An arginine on a helix of the target is held by several antibody residues at once: an aspartate pairs with its charge, a tyrosine rests against it, and two backbone hydrogen bonds tie it down. It belongs to a type II toxin-antitoxin system HicA family toxin from Marinobacteraceae, on a helical face that mixes positive charges with hydrophobic side chains. Every structure and outcome here is a computer prediction, with binding judged from a modelled interface rather than measured.

The target: MKRISSNKDVNKLVHRLRREGWVYQSGKKHGKAELPGIGKVIIPKSPSDRKALLNLTRDIRHLEQQRCWNNA

The starting antibody Fv: VH: EVQLVQSGAEVKKPGSSVKVSCKASGGLSSKYDISWVRQAPGQGLEWMGGIVLLLDLANYAQKFQGRVTITADESTSTAYMELSSLRSEDTAVYYCARTYLDHYGEMILSWGQGTLVTVSS VL: NFMLTQPHSVSESPGKTVTISCTRSSGSIGSKGVYWYQQRPGSAPTTVIYRNDKRPSGVPDRFSGSIDSSSNSASLTISGLKTEDEADYYCQSLDDDYGIMVFGGGTKLTVL

A model of the two together, with the target as the first chain:
């Protein structure tokens, strides 16, 4: 499997998102994760700090909440 | 409906360690997180730390940094809190809590039943 | 880091109204949501207010929450007090810079 990032936290995140139906596209400094029909987030390949990772978590959960609402 | 079931009460000597378990019925989900909050007798709630399950990322209150370790094992649906170098002031009820982190804050969705840890000489 | 300060105790008669304050020491009270928990003796806490002023299902509408920017505080108000409301009450908010949950010191409500 092609490496997504040297940061193991980012690799674990992308694997989990794929299992949940997200589509991931790799880029130079960051990737895009898309929840089809709902939205996208930008995933840095080398996140610089803990706050950035928590904000990413918040963004992902926001979109997943919209999916749960739409599927309900 | 998600129940958090914690390990039983423990009596420990000063200088030792304790590891409390917290099993989530229905499993640990990367959509939620686990926090640990303690309460000494007659005292208030004190946040010790938590783990963001989506990222497997633990964070600790400064007071406990270096003495507490929080982990999660998705395969057994169990989170753990280990507190080392115990002293009598660590006598407390230890709660695990399922939480949700969003842009508004961090909400506690449910609490475990609590685990009494008594540290006595 | 900030602290949340609550009065140590409050008391009031059945049928009356009580307000429990929660003052934030630095930064704005409105920067993150305030959550309120009720804890009866021997029990784990339960949520009575989330995101400043919202009630979970099953919490009576006599429980309300509010924010006051001028005093940098949140308040839990319980009207029509019942003896079953006798409990400890905690406010909580997030220190966003560090991802740290901050609890207030707790308020013991006595219903006389």
């Amino acid at each position: 499997m092609k490496r997504i990032s040297s940061n193991k936290d980012v690799n674990k995140l992308v694997h989990r998102l794929r299992r949940e139906g997200w589509v991931y596209q790799s880029g130079k400094k960051h990737g895009k994760a898309e929840l089809p029909g709902i939205g996208k987030v930008i995933i840095p390949k080398s996140p610089s700090d803990r706050k950035a990772l928590l904000n990413l978590t918040r963004d992902i959960r926001h979109l997943e909440q919209q999916r749960c609402w739409n599927n309900a | 409906e998600v129940q958090l079931v914690q390990s039983g009460a423990e009596v420990k000597k000063p200088g030792s360690s304790v590891k409390v378990s917290c099993k989530a019925s229905g499993g640990l989900s990367s959509k939620y997180d686990i926090s640990w909050v303690r309460q000494a007798p007659g005292q208030g709630l004190e946040w010790m730390g938590g783990i963001v399950l989506l990222l497997d990322l633990a964070n600790y209150a400064q007071k406990f940094q270096g003495r507490v370790t929080i982990t999660a094992d998705e395969s057994t649906s169990t989170a753990y809190m280990e507190l080392s170098s115990l002293r009598s002031e660590d006598t407390a009820v230890y709660y695990c809590a399922r939480t949700y982190l969003d842009h508004y804050g961090e909400m506690i969705l449910s609490w475990g039943q609590g685990t009494l840890v008594t540290v006595s000489s | 880091n900030f602290m949340l300060t609550q009065p140590h105790s409050v008391s009031e008669s059945p049928g009356k109204t009580v307000t429990i304050s929660c003052t934030r020491s630095s930064g704005s009270i409105g920067s993150k949501g305030v959550y309120w928990y009720q804890q009866r003796p021997g029990s784990a806490p339960t949520t009575v207010i989330y995101r400043n002023d919202k009630r979970p299902s099953g919490v009576p509408d006599r429980f309300s929450g509010s924010i006051d920017s001028s005093s940098n505080s949140a308040s839990l108000t319980i009207s029509g007090l019942k003896t079953e409301d006798e409990a400890d009450y905690y406010c909580q908010s997030l220190d966003d810079d560090y991802g740290i949950m901050v609890f207030g010191g707790g308020t013991k409500l006595t219903v006389l």

Numbering runs sequentially along each chain, and antibody residues are marked VH or VL. That arginine is target R61, and its partners are VH D33, VH Y100 and the backbones of VH S30 and K31. Each mutant is made from, and compared with, the best design so far, called the incumbent.

## L to E at VH position 53

VH L53, in CDR-H2, hydrogen bonds to target R16 through its backbone. Glutamate here is predicted to be tolerated, with no real gain, so the incumbent stays. The bond survives, while VH N59 stops packing against target R50. An acid near an arginine looks attractive, but no salt bridge forms, and a backbone contact probably cares little about the side chain.

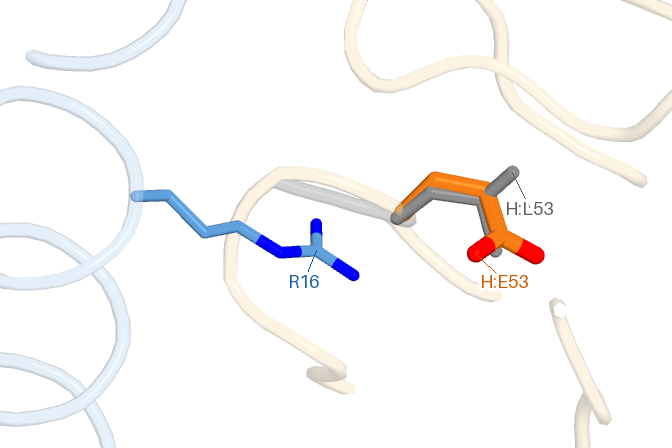
L to E at VH position 53, with the old side chain in gray, the new one in orange and target R16 in blue. Dashes in these pictures mark polar contacts in a single prediction; only those that persist from model to model count as bonds in the text.

## Y to L at VL position 98

VL Y98, in CDR-L3, has no lasting contact with the target. Changing it to leucine is expected to help, and this mutant becomes the incumbent. The leucine makes no steady contact either, but VH L101 gains a backbone hydrogen bond to target R61. The benefit may be indirect, with the smaller residue letting CDR-H3 settle differently.

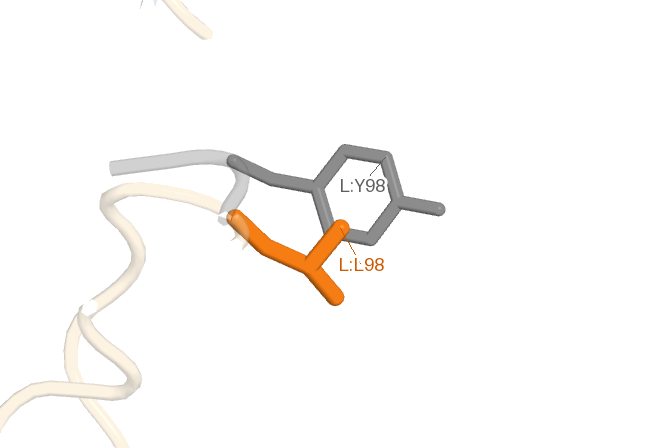
Y to L at VL position 98, with no target residue near enough to show.

## G to T at VL position 30

VL G30, in CDR-L1, does not engage the target. With threonine, predicted binding is essentially unchanged, and glycine stays. The added side chain finds no partner, which probably explains the indifference.

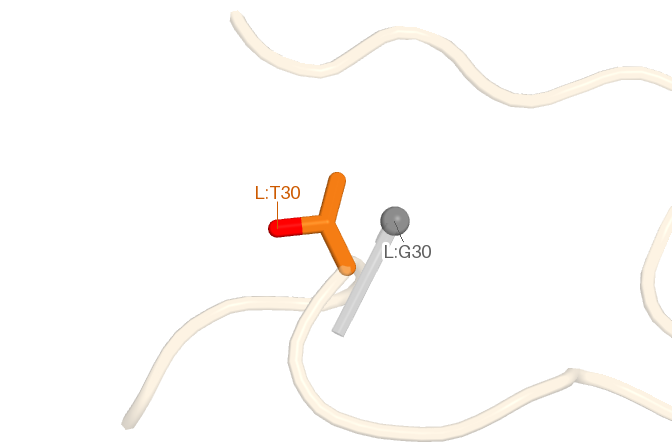
G to T at VL position 30, with no target residue in range.

## L to Y at VH position 57

VH L57, in CDR-H2, lies against target R50 and L53. Tyrosine is expected to neither help nor hurt, and is not kept. It retains both contacts, reaches target K2 and hydrogen bonds to target R50, while VH L101 picks up target T57. More contacts do not automatically make a better interface.

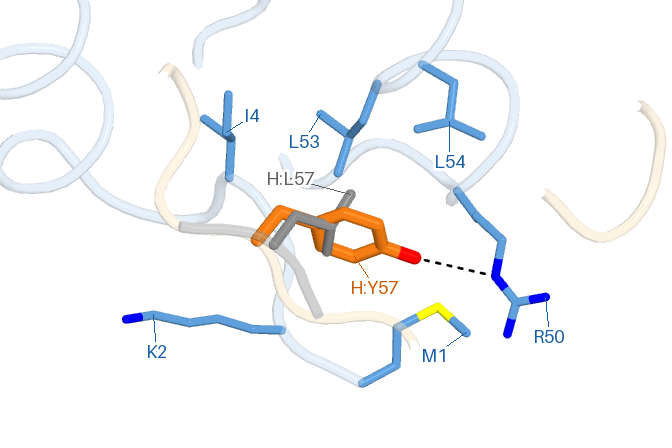
L to Y at VH position 57, among target residues including K2, R50, L53 and L54.

## L to K at VH position 101

VH L101, in CDR-H3, packs against target L54 and R58 and has its backbone bond to target R61. Lysine is predicted to diminish binding, so leucine remains. Only the contact with target L54 survives, and VH L57 loses target L53. A positive charge is probably an unwelcome neighbor for two arginines.

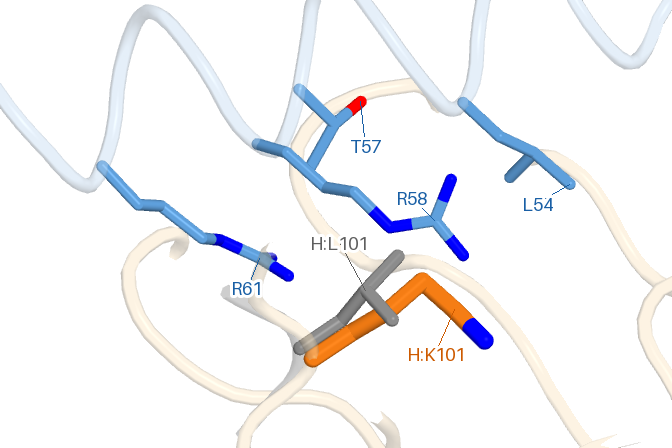
L to K at VH position 101, beside target L54, T57, R58 and R61.

## G to V at VL position 99

VL G99, in CDR-L3, only grazes target L54. Valine is predicted to be tolerated, without displacing the incumbent. It packs against that leucine, as VH V52 and L57 now do too. The contacts do not explain why this extra packing brings no gain.

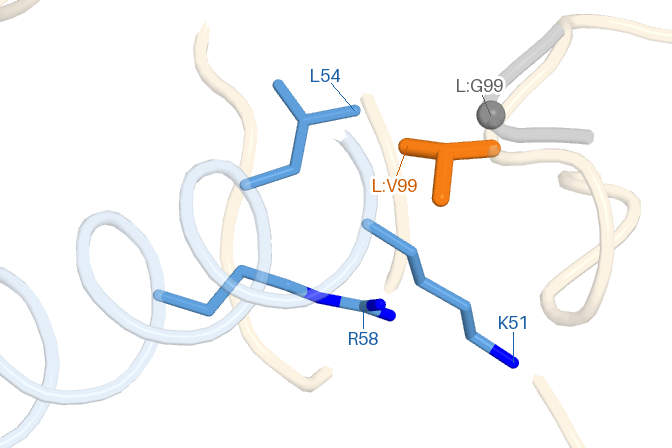
G to V at VL position 99, near target K51, L54 and R58.

## H to N at VH position 103

VH H103, in CDR-H3, rests against target R58 and H62 and hydrogen bonds to target D59 and the backbone of target R58. The asparagine mutant is expected to be a weaker binder and is set aside. Just the packing on target R58 remains, and VH L101 loses its bond to target R61. Asparagine can form hydrogen bonds, but it likely lacks the ring's reach and flat surface.

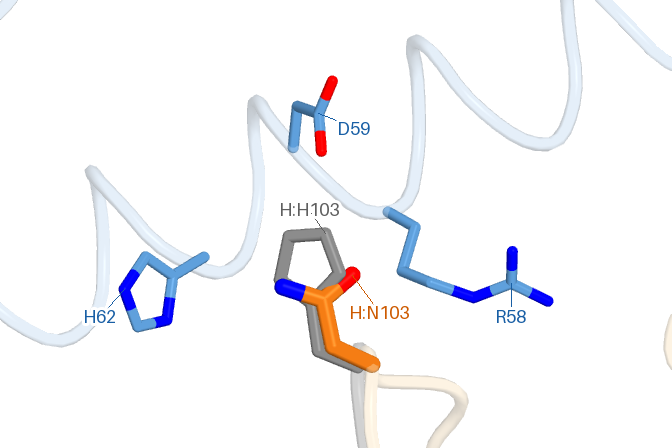
H to N at VH position 103, with target R58, D59 and H62.

## D to I at VH position 102

VH D102, also in CDR-H3, makes a backbone hydrogen bond to target R58. Isoleucine is predicted to be severely damaging, and the incumbent stands.

The new residue has no stable contact, and the antibody shifts on the target. VH N59, Y100 and L101 lose their packing on target R50, R61 and L54, respectively. New contacts from VH S30, Y32 and V52 do not compensate. Aspartate may support the loop's shape while complementing the positive surface, roles a branched hydrophobic residue would fill poorly.

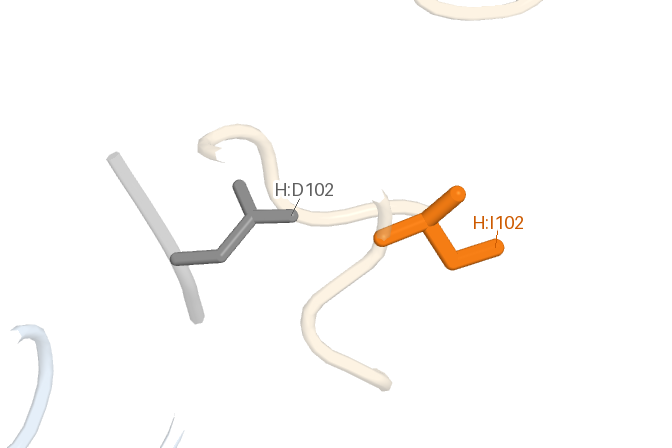
D to I at VH position 102, with the old binder overlaid on the new pose and no target residue close enough to draw.

## L to I at VH position 101

This mutation swaps VH L101, with its contacts to target L54, R58 and R61, for its isomer. It is expected to hurt and is dropped. Isoleucine holds on to target R58 alone. Like lysine, it keeps only one packing partner and loses the backbone bond, suggesting that leucine's shape matters and hydrophobicity is not enough.

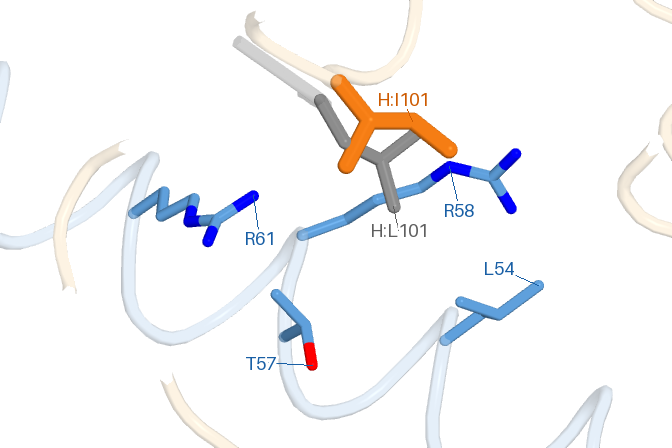
L to I at VH position 101, alongside target L54, T57, R58 and R61.

## D to E at VH position 102

Here VH D102, whose backbone bonds to target R58, keeps its charge and grows by one carbon. The change is predicted to diminish binding, though less than isoleucine, and aspartate stays.

The backbone bond persists, but the neighbors suffer: VH Y100 and L101 lose their contacts with target R61, and VH H103 loses its bond to target D59. Taken together, the two substitutions suggest that this loop prefers a side chain that is both acidic and short.

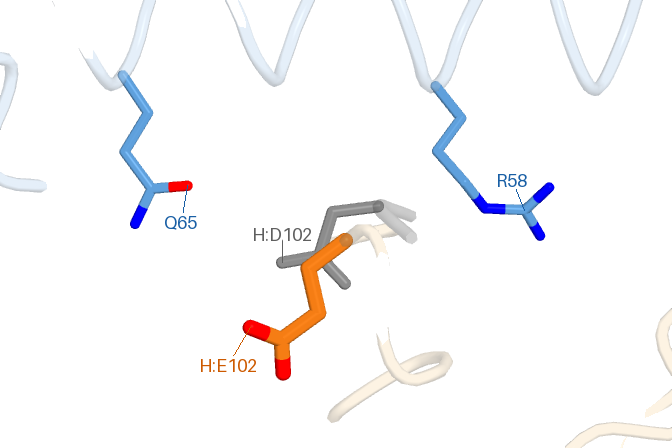
D to E at VH position 102, next to target R58 and Q65.

## Y to G at VH position 100

VH Y100, in CDR-H3, leans on target R61 and Q65. Glycine is predicted to be damaging and is not carried forward. Both contacts vanish, and VH L57, N59 and L101 each lose a packing partner. Removing the ring takes away contact surface and probably loosens the loop as well.

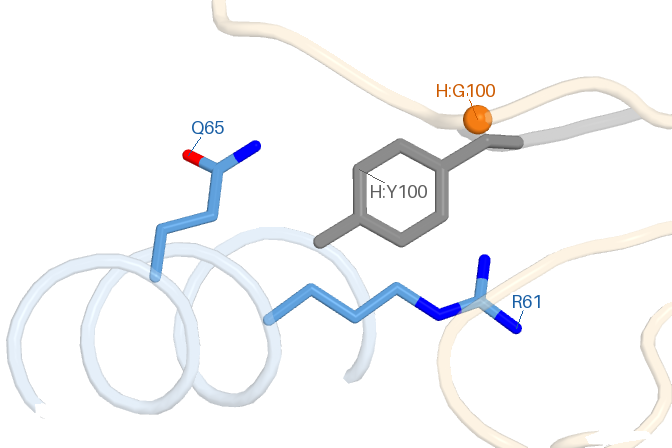
Y to G at VH position 100, with target R61 and Q65.

## L to F at VH position 54

VH L54, in CDR-H2, nestles among target L13, R16, T57 and I60, with a backbone bond to that arginine. The phenylalanine mutant is expected to be a much weaker binder, so leucine is retained. The ring gains target L17 and loses target T57, keeping the rest. That small exchange hardly explains so large a penalty, but the pocket may be too tight for a rigid ring.

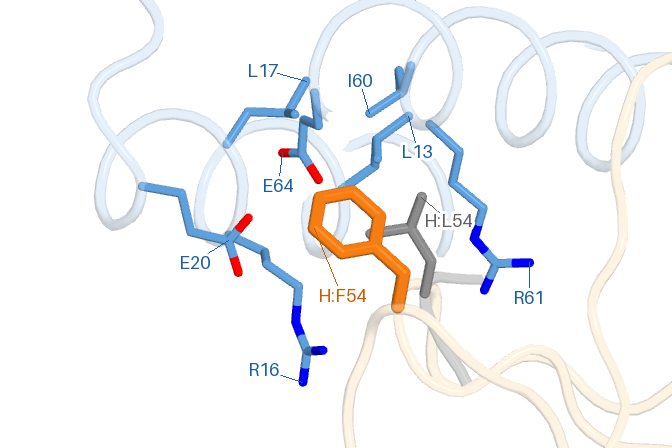
L to F at VH position 54, amid target residues including L13, R16, L17 and I60.

## L to F at VH position 57

The same substitution now goes to VH L57, which touches target R50 and L53. It is predicted to be tolerated, leaving the incumbent in place. Phenylalanine keeps both partners and adds target L54. As with tyrosine, there seems to be room for a ring here but no reward for one.

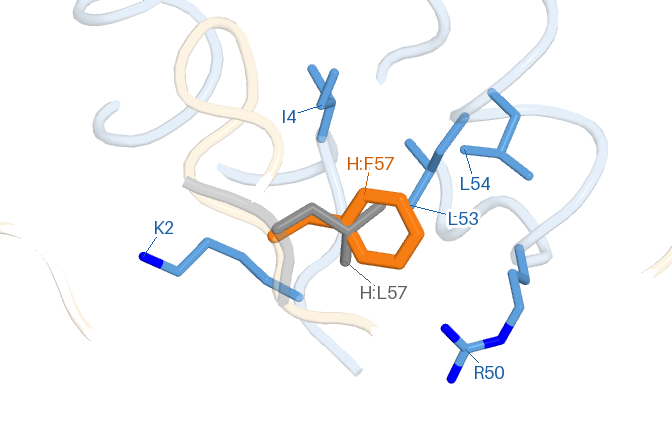
L to F at VH position 57, near target K2, I4, R50, L53 and L54.

## T to S at VH position 99

VH T99, at the base of CDR-H3, makes no consistent contact with the target. Serine is predicted to boost binding, and the mutant takes over as incumbent. It has no steady contact either, so the interface offers no direct explanation. Losing a methyl group may ease the fit of the loop that follows.

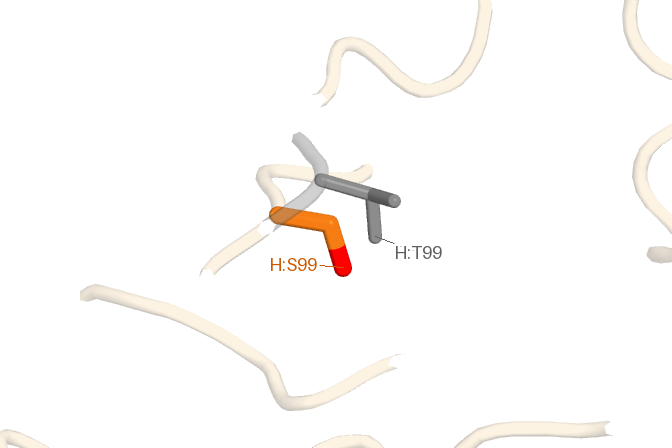
T to S at VH position 99, with no target residue close enough to appear.

## L to V at VH position 55

VH L55, in CDR-H2, packs against target L13 and L53. Valine is predicted to be advantageous and joins the incumbent. It touches only target L53, and VH N59 no longer packs against target R50. Lost contacts do not account for a gain, though a smaller side chain might let the loop sit more comfortably.

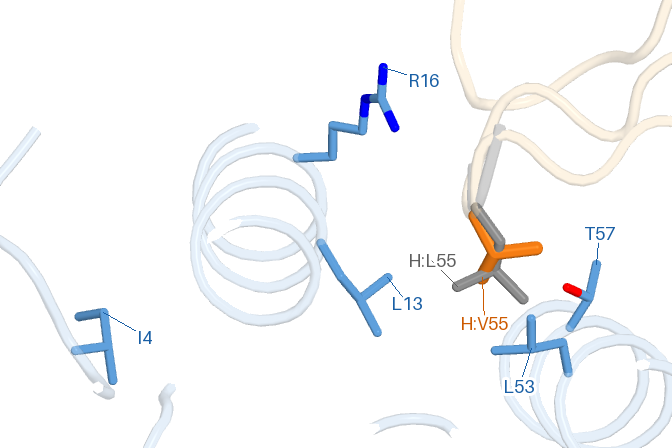
L to V at VH position 55, with target I4, L13, R16, L53 and T57.

## The resulting design

The best design overall carries Y to L at VL position 98, T to S at VH position 99 and L to V at VH position 55. It is expected to be a much stronger binder than the starting antibody.

Its sequence: VH: EVQLVQSGAEVKKPGSSVKVSCKASGGLSSKYDISWVRQAPGQGLEWMGGIVLLVDLANYAQKFQGRVTITADESTSTAYMELSSLRSEDTAVYYCARSYLDHYGEMILSWGQGTLVTVSS VL: NFMLTQPHSVSESPGKTVTISCTRSSGSIGSKGVYWYQQRPGSAPTTVIYRNDKRPSGVPDRFSGSIDSSSNSASLTISGLKTEDEADYYCQSLDDDLGIMVFGGGTKLTVL

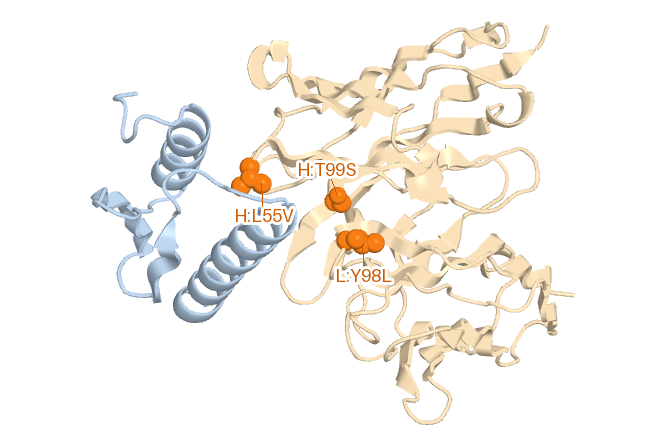
The whole final complex, with the target in pale blue, the binder in pale orange and side chains that differ from the start as orange spheres.

## What this target wants

The predictions favor hydrophobic packing surrounded by acids that meet the target's positive charges. In the final model, VH D33 pairs with target R61, VH D56 with target K12 and R16, VH E74 with target R16, VL D96 with target R58, and VL D97 with target K51. None of these acids is varied here, so their individual worth is untested.

In CDR-H3, the predictions favor tyrosine at VH 100 against target R61, leucine at VH 101 against target R58, and histidine at VH 103 spanning target R58, D59 and H62. VH 102 does best as the short, acidic aspartate, which in the final model hydrogen bonds to target Q65. In CDR-H2, they favor leucine at VH 54 in the pocket around target L13 and I60, with a compact valine at VH 55, while VH 57 accepts leucine or an aromatic ring. Away from direct contact, they prefer the smaller serine at VH 99 and leucine at VL 98.

The changes to avoid, by these predictions, are phenylalanine at VH 54 and isoleucine at VH 102 above all, followed by a positive charge at VH 101 and the loss of either ring at VH 100 or 103. In that stretch of CDR-H3, even conservative swaps are expected to weaken binding.